# An antibody Fv against UPF0122 protein BN793_00809

The target is UPF0122 protein BN793_00809, from the Terrabacteria group.

Target sequence: MDKVIYLTNLFDYYGELLTDKQQAYFKYYYFDNLTLSEIAENESVSRNAVHKQIKDAENKLMHYENVLKQYQNSTKIKEIIKDLDPKIKNKIEELL

Starting Fv, with VH and VL each numbered sequentially: VH: QITLKESGPTLVKPTQTLTLTCTVSGFSLTRYGVHWIRQPPGKALEWLGVIRYNGKTLYNAAFMSRLTITKDNSKNQVVLTMNNMDPVDTATYYCARMEPGWTSFFYWGQGTLVTVSS VL: DIQMTQSPSSLSASVGDRVTITCKASQDIDYTLAWYQQKPGKAPKLLIYDASTRLTGVPDRFSGSGYGTDFTFTISSLQPEDIATYFCQQHEKNRYTFGQGTKLEIK

A model of the two together, with the target as the first chain:
Amino acid sequence: MDKVIYLTNLFDYYGELLTDKQQAYFKYYYFDNLTLSEIAENESVSRNAVHKQIKDAENKLMHYENVLKQYQNSTKIKEIIKDLDPKIKNKIEELL
Amino acid sequence: QITLKESGPTLVKPTQTLTLTCTVSGFSLTRYGVHWIRQPPGKALEWLGVIRYNGKTLYNAAFMSRLTITKDNSKNQVVLTMNNMDPVDTATYYCARMEPGWTSFFYWGQGTLVTVSS
Amino acid sequence: DIQMTQSPSSLSASVGDRVTITCKASQDIDYTLAWYQQKPGKAPKLLIYDASTRLTGVPDRFSGSGYGTDFTFTISSLQPEDIATYFCQQHEKNRYTFGQGTKLEIK
């Protein structure tokens, strides 16, 4: 899996555990497609400060997944249940 | 998987308002922005605007006076409204999405041709 | 807005030929240029981003190069399935500008 796609999937599970600033910068960079320089200009901070906050956010997301494994387990469960009756499969996927 | 599909009228009279709907699947509009891009027959693609995950919009300056993009997150729909259509607005209209962190369009709808004539 | 000038506007070549298409930006855009393939009646397909990075699954006969204002897209050995129109696209501050396209036909 592309590292970018992996990180945005982890954000779905753990993004609310990040600081407000980290959540905002992660969304600006990955979901709004702003460059580090554009975020820095908008937030009146240095480009390096933005880069550090996004990097720290990425590391936190990976740490949470290493401990909690919610994304990894969801992926495994989806493979296990892929051929089940669609009604049952859908109910299980809602819990993931 | 990830899909986008444009729907709406294929024929519009000059001065009328065009409304097109992009229905998305495989991703959430609360997480991803959707762009509108058009292509006049035989001409270059023109970026029209974007509605972002948080509802903020950005429009191409050439069109911003008559262009509105809205969405309904629960219906997975993004709506383009363009006022005061003119024959030069005849084009295929696409909705598109980027991969996260990219500045280019990986996912496209199949497009819908809108003809503006009397 | 940055203007993109693409040349040639049309091109006819034989299978196996090397094909070169260029895009020139009206100002320095560093590496922020993409190349798309569009077949008749279809949406554009992204082939190359950041001037030279080929998307996974895109055949290695497609390549891109350039920096600043002058960019080149190359098909090293033209195949019958490569009949399409090819576009460049640049990005600056969430503004997107496309080249007018090069219509490629096989002789």

All structures and binding outcomes here are computed predictions, not measurements.

## The heavy-chain loops and the edge of CDR-L3

The first variant combines VH Tyr53Ala in CDR-H2 with VH Thr103Gln in CDR-H3. The tyrosine rests against target Lys27 and Phe31, while the threonine only grazes target Asn33. Computed binding is about the same as for the starting design. The alanine has no lasting contact, but the glutamine lies against target Asn33 and hydrogen-bonds to the backbone of target Tyr29 and Leu34. The pose shifts, and VH Arg52 gains a salt bridge to target Glu38. Gains and losses may cancel, and the starting design remains the current lead.

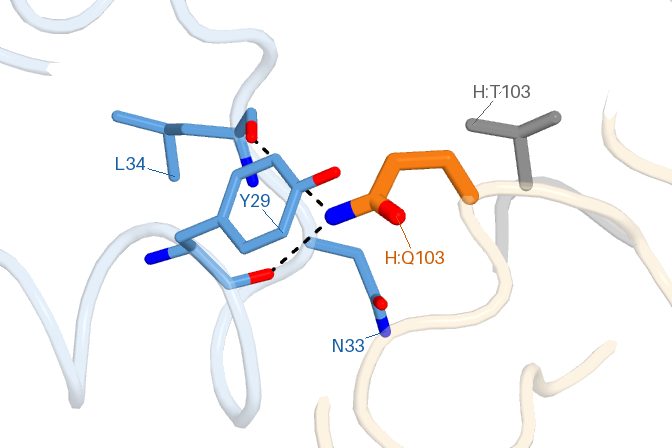
VH Thr103Gln, with the old side chain in gray, the new one in orange, and target Tyr29, Asn33 and Leu34 in blue. Here and below, any dashes link polar atoms that lie close in one sampled model; the discussion ignores those that don't recur across predictions.

VH Arg52Gly and Tyr53Leu change neighbors in CDR-H2. The arginine forms a salt bridge with target Asp32 and hydrogen-bonds to its backbone, and the tyrosine meets target Lys27 and Phe31. Predicted binding trails that of the current lead. The variant cannot be placed reliably on the target, so its contacts are unknown. Glycine has no side chain to pair with an aspartate, which may contribute.

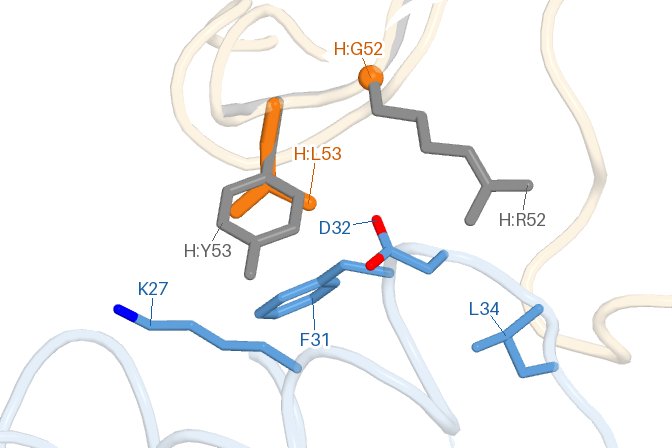
VH Arg52Gly and Tyr53Leu, overlaid on the earlier pose, with target Lys27, Phe31, Asp32 and Leu34.

VH Gly33Met in CDR-H1 comes with VL Lys93Arg in CDR-L3. The glycine has no consistent target contact, and the lysine's backbone hydrogen-bonds to target Glu38. This binder is predicted to underperform the current lead. Its pose is uncertain, and the known contacts do not explain the decline.

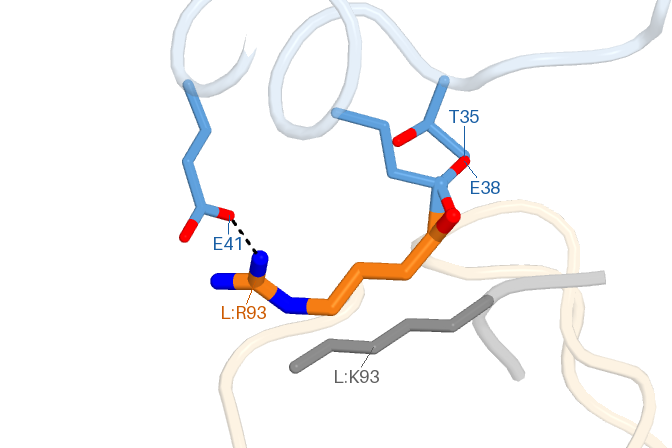
VL Lys93Arg beside target Thr35, Glu38 and Glu41.

VH Pro100Asn and Gly101Asp alter the middle of CDR-H3. The proline sits against target Val4, Thr8 and Tyr30, and the glycine shares a backbone-to-backbone hydrogen bond with that same tyrosine. The modelled effect, judged against the current lead, is a reduction in binding. No dependable pose emerges. Asparagine may be too polar for the proline's largely nonpolar surroundings, or aspartate may disturb the close approach of the backbones.

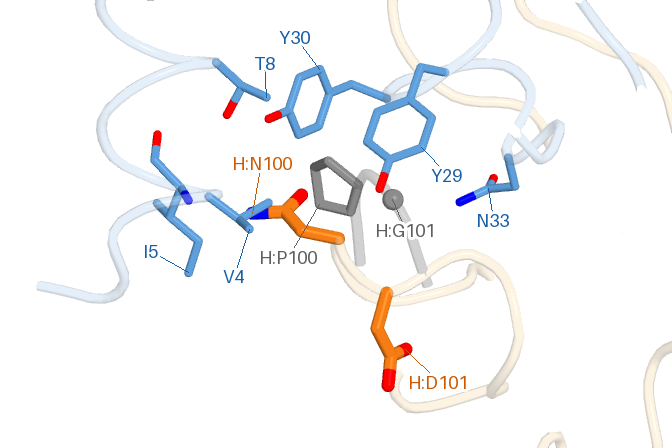
VH Pro100Asn and Gly101Asp, overlaid on the earlier pose, near target Val4, Thr8 and Tyr30.

In the same loop, VH Pro100Leu is paired with VH Trp102Gln. The proline touches target Val4, Thr8 and Tyr30, while the tryptophan bonds to target Asn33 through its own backbone. With these changes, affinity is expected to rise greatly, and the variant becomes the current lead. The leucine settles against target Thr8 and Phe31, and the glutamine keeps the backbone bond. The light chain also engages further, with VL His91 hydrogen-bonding to target Glu38 and VL Glu92 to target Thr35. Leucine offers a nonpolar surface suited to a phenylalanine ring, and shedding a rigid proline and a bulky tryptophan may let the Fv seat better. Neither change can be credited alone.

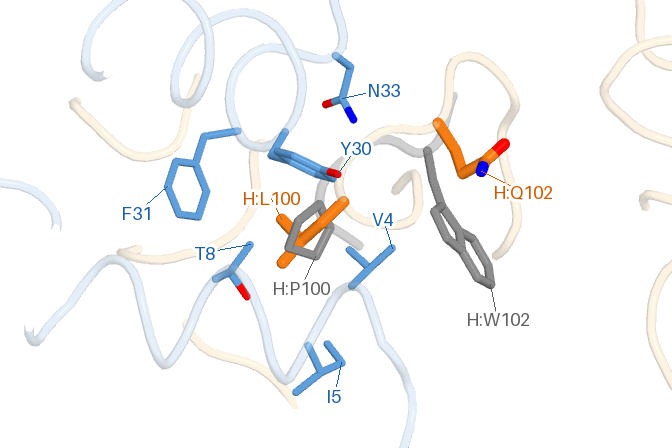
VH Pro100Leu and Trp102Gln with target Thr8, Tyr30, Phe31 and Asn33.

## CDR-H3 and the loops around it

On this background, VH Gly101Val is combined with VL His91Val. The glycine bonds to the backbone of target Tyr30, and the histidine both touches and hydrogen-bonds to target Glu38. The computed result is much weaker binding, with no trustworthy pose. Valine branches close to the backbone and may restrict the shape of CDR-H3, while in VL it cannot reproduce the histidine's side-chain hydrogen bond.

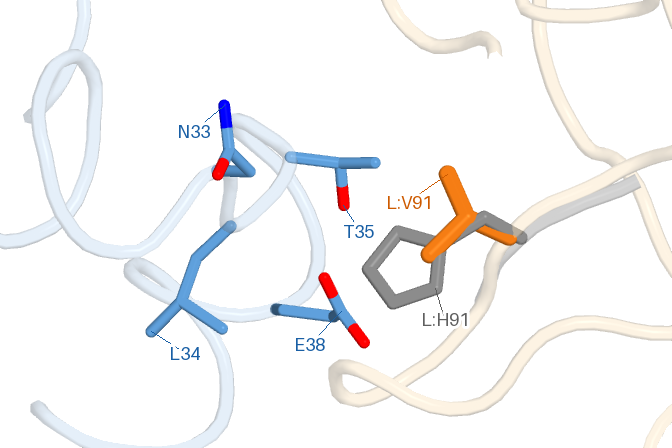
VL His91Val, overlaid on the earlier pose, with target Asn33, Leu34, Thr35 and Glu38.

VH Leu100Thr and Gly101Leu replace the residue lying against target Thr8 and Phe31 and the one bonded to target Tyr30. Predicted binding falls far behind that of the current lead, and the geometry of the complex is unresolved. Threonine offers less nonpolar surface, and a leucine one position along may not fit where glycine does.

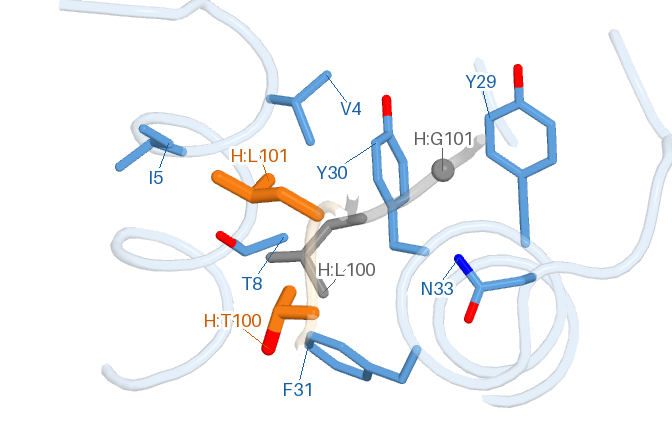
VH Leu100Thr and Gly101Leu near target Thr8, Tyr30 and Phe31.

VH Tyr32Phe and Tyr53Lys change aromatic residues in CDR-H1 and CDR-H2. The first tyrosine just brushes target Ile5, and the second leans on target Phe31. This binder is predicted to perform far worse than the current lead, and it has no reliable placement. Lysine could be a poor partner for a phenylalanine, especially with the like charge of target Lys27 nearby, though the hydroxyl lost from VH Tyr32 may also matter.

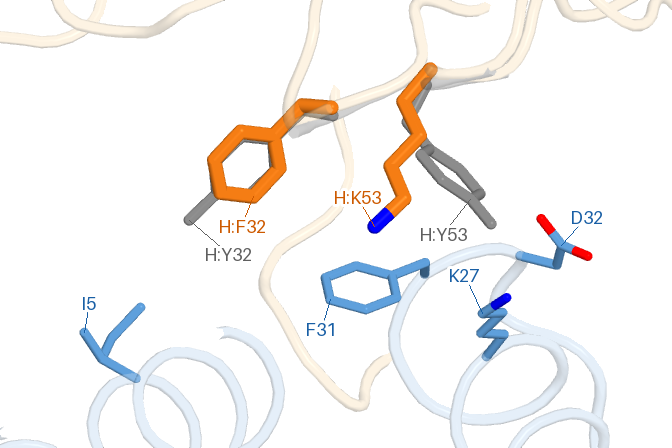
VH Tyr32Phe and Tyr53Lys, overlaid on the earlier pose, with target Ile5, Lys27, Phe31 and Asp32.

In CDR-L3, VL His91Gly and Glu92Arg replace the hydrogen-bond partners of target Glu38 and Thr35, respectively. The modelled effect is a large reduction in binding. The glycine makes no lasting contact, while the arginine forms a salt bridge with target Glu41. Elsewhere, VL Asp30 trades its salt bridge with target Arg47 for a hydrogen bond to target Ser37, and VL Asn94 loses its backbone bond to target Glu38. The new charge pair apparently does not repay the disruption around it.

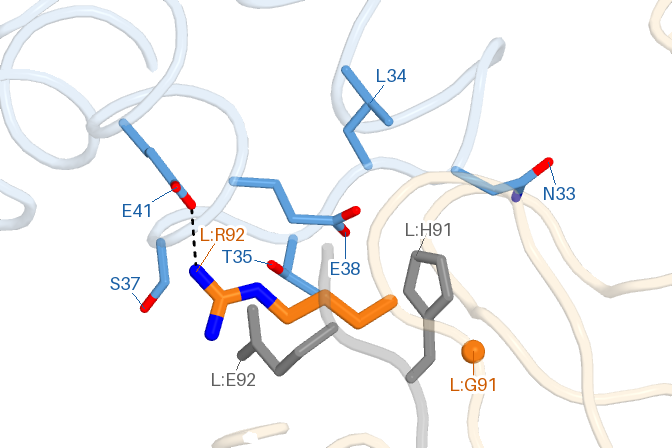
VL His91Gly and Glu92Arg with target Thr35, Ser37, Glu38 and Glu41.

## Around target Thr8 and Phe31

VH Arg31Ser in CDR-H1 accompanies VH Tyr53Ile. The arginine hydrogen-bonds to target Thr8 and Asn9 and forms a salt bridge with target Asp12, and both old residues touch target Phe31. Affinity is expected to drop sharply. No pose is firm enough to read, but serine lacks the charge and reach that let arginine span these partners. Isoleucine may add to the cost.

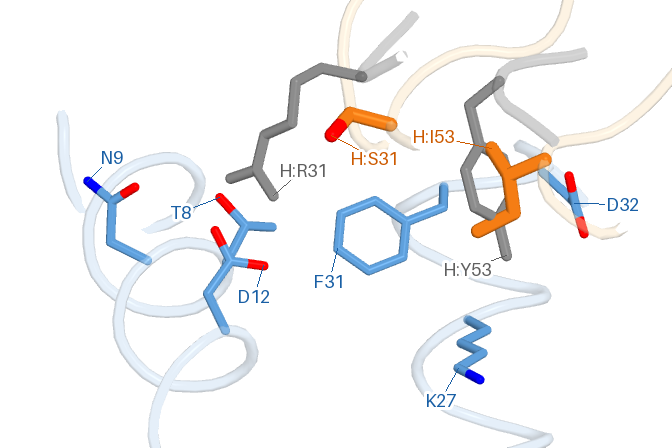
VH Arg31Ser and Tyr53Ile with target Thr8, Asn9, Asp12 and Phe31.

VH Leu100Gln and Gly101Met return to CDR-H3, where the leucine contacts target Thr8 and Phe31 and the glycine bonds to target Tyr30. This form is predicted to grip the target much less tightly, and its position is uncertain. Glutamine is close to leucine in size but polar, and even a flexible methionine may be too large for the glycine's place.

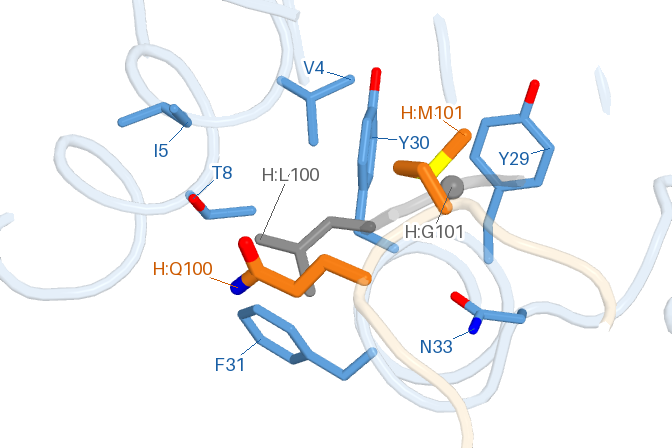
VH Leu100Gln and Gly101Met beside target Thr8, Tyr30 and Phe31.

VH Arg31Gln and Gly101Ala change the residue that spans target Thr8, Asn9, Asp12 and Phe31 and the one bonded to target Tyr30. Computed binding is far weaker, without a dependable pose. Glutamine can make hydrogen bonds but cannot form a salt bridge. Alanine adds only a methyl group, and this pairing cannot show whether that alone is harmful.

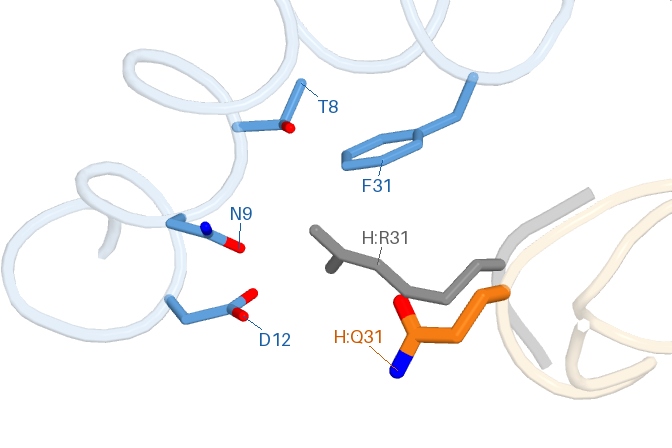
VH Arg31Gln, overlaid on the earlier pose, with target Thr8, Asn9, Asp12 and Phe31.

## The light chain at target Thr35 and Glu38

VL His91Gly and Asn94Ser change two partners of target Glu38, which the histidine engages through its side chain and the asparagine through its backbone. Predicted binding far surpasses that of the current lead, so both changes are carried forward. The serine keeps the backbone bond and adds a side-chain hydrogen bond to target Glu38, while the glycine only skims target Thr35. VL Glu92 now bonds to that threonine through its backbone and turns its side chain to target Ser37. VL Lys93 loses its backbone bond to target Glu38 but rests against it.

A short hydroxyl side chain seems well placed for the carboxylate, and removing the histidine may give the loop room to adjust. VL His91Gly also appears in the poorly ranked variant with VL Glu92Arg, so the accompanying change evidently matters.

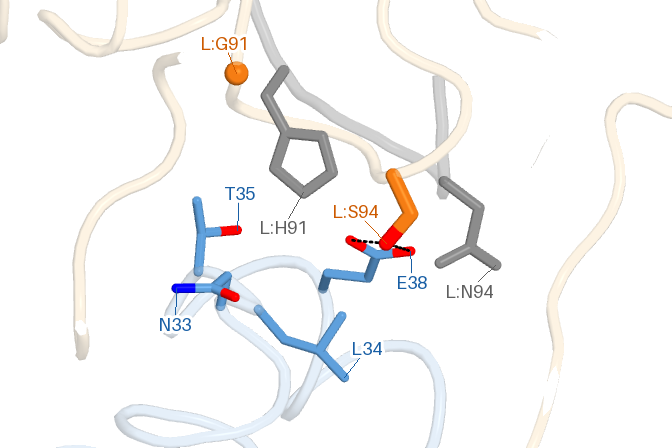
VL His91Gly and Asn94Ser with target Asn33, Leu34, Thr35 and Glu38.

VL Thr32Asn in CDR-L1 is combined with VL Ser94Met. The threonine has only a glancing contact with target Thr35, and the serine holds target Glu38 by both backbone and side chain. This binder is predicted to underperform the current lead by a wide margin. The asparagine's contact is just as faint, and the methionine keeps only the backbone bond. VH Arg52 also loses its bond to the backbone of target Asp32, and VL Glu92 no longer lies against target Thr35. The missing hydroxyl is a plausible cause, though it is not tested alone.

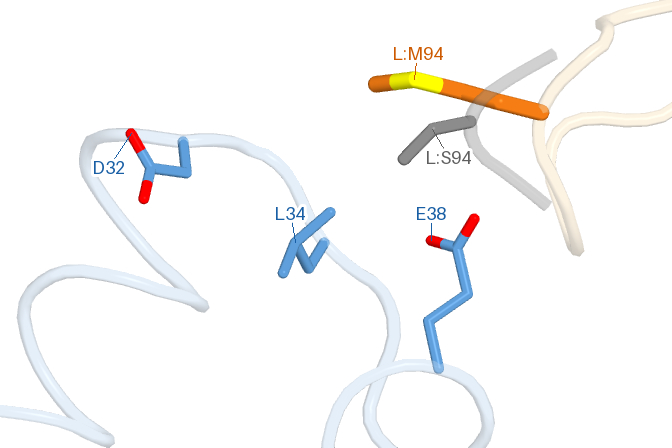
VL Ser94Met near target Asp32, Leu34 and Glu38.

## Backbone contacts and their flanks

VH Gly101Lys and Gln102Tyr replace residues whose backbones bond to target Tyr30 and Asn33, respectively. Judged against the current lead, the modelled effect is a large loss of binding, and no clear pose results. Both new residues can make backbone bonds in principle, but their bulk may keep the loop from coming close enough.

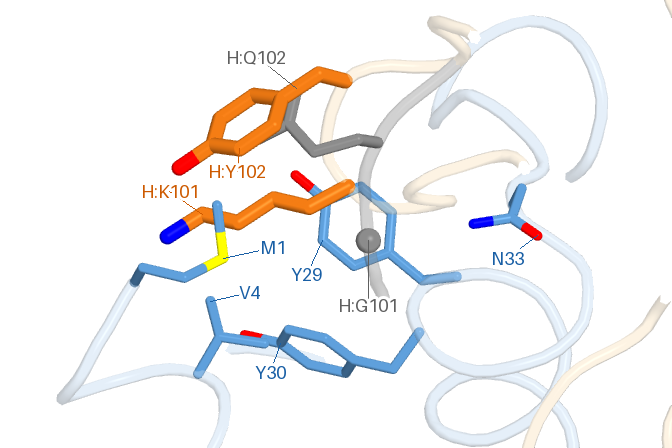
VH Gly101Lys and Gln102Tyr, overlaid on the earlier pose, near target Val4, Tyr29, Tyr30 and Asn33.

VH Gly101Pro comes with VL Leu55Phe in CDR-L2. The glycine bonds to the backbone of target Tyr30, whereas the leucine has no regular target contact. Affinity is expected to fall steeply, and the binding geometry is uncertain. Proline is the likelier cause, since it constrains the backbone and has no amide hydrogen to donate.

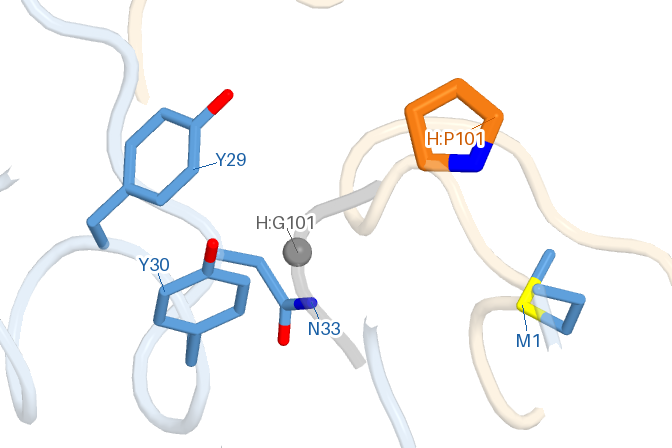
VH Gly101Pro, overlaid on the earlier pose, with target Met1, Tyr29, Tyr30 and Asn33.

VH Arg31Asp and VL Ser94Gly alter both chains. The arginine engages target Thr8, Asn9, Asp12 and Phe31, and the serine bonds to target Glu38. This form is predicted to hold the target far less tightly, with no reliable pose. Aspartate probably repels target Asp12, and glycine removes the hydroxyl that meets target Glu38.

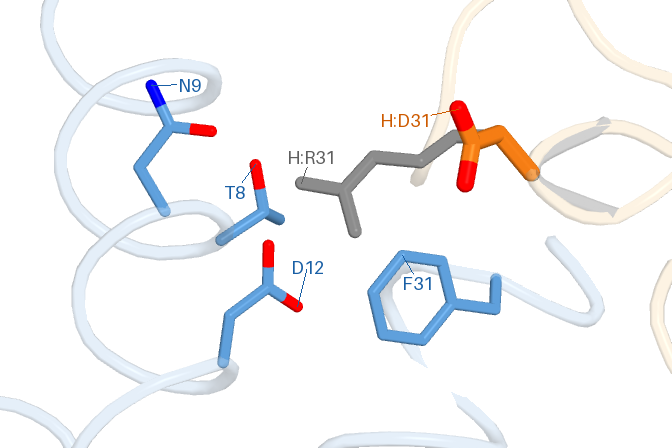
VH Arg31Asp, overlaid on the earlier pose, with target Thr8, Asn9, Asp12 and Phe31.

## The whole interface

The best design carries VH Pro100Leu and Trp102Gln together with VL His91Gly and Asn94Ser. It is predicted to bind far better than the starting design, and its interface is modelled with confidence.

Its sequence: VH: QITLKESGPTLVKPTQTLTLTCTVSGFSLTRYGVHWIRQPPGKALEWLGVIRYNGKTLYNAAFMSRLTITKDNSKNQVVLTMNNMDPVDTATYYCARMELGQTSFFYWGQGTLVTVSS VL: DIQMTQSPSSLSASVGDRVTITCKASQDIDYTLAWYQQKPGKAPKLLIYDASTRLTGVPDRFSGSGYGTDFTFTISSLQPEDIATYFCQQGEKSRYTFGQGTKLEIK

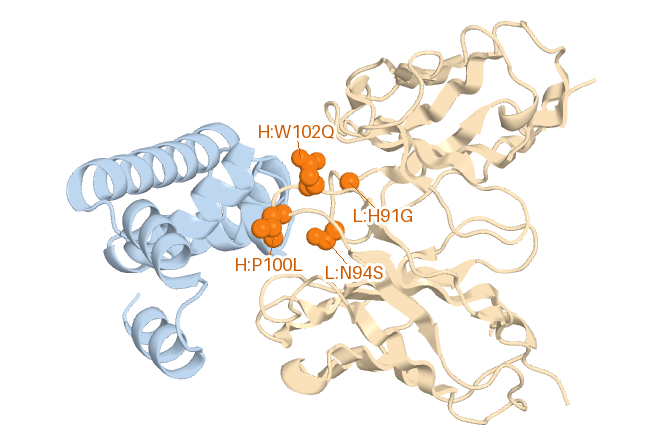
The final complex, with the target in pale blue, the binder in pale orange, and side chains that differ from the start as orange spheres.

In CDR-H3, the predictions favor a nonpolar VH Leu100 against target Thr8 and Phe31, followed by VH Gly101 bonded to the backbone of target Tyr30. Target Asn33 is held by contact with VH Met98 and by the backbones of VH Glu99 and Gln102. Every variant that replaces VH Gly101 fares worse, although each also carries another change.

The other heavy-chain loops appear to need long, positive side chains, with VH Arg31 reaching target Thr8, Asn9 and Asp12, and VH Arg52 meeting target Asp32. VH Tyr53 supplies a ring against target Phe31, though alanine is tolerated there in the starting design alongside VH Thr103Gln.

In the light chain, the predictions favor the small pair VL Gly91 and Ser94, which presents a hydroxyl to target Glu38. VL Glu92 bonds to target Thr35 and Ser37, while salt bridges join VL Lys93 to target Glu41 and VL Asp30 to target Arg47.

As far as paired changes can show, the predictions argue against any side chain at VH 101, polar residues at VH 100, loss of either heavy-chain arginine, charge reversal at VL 92, and removal of the hydroxyl at VL 94.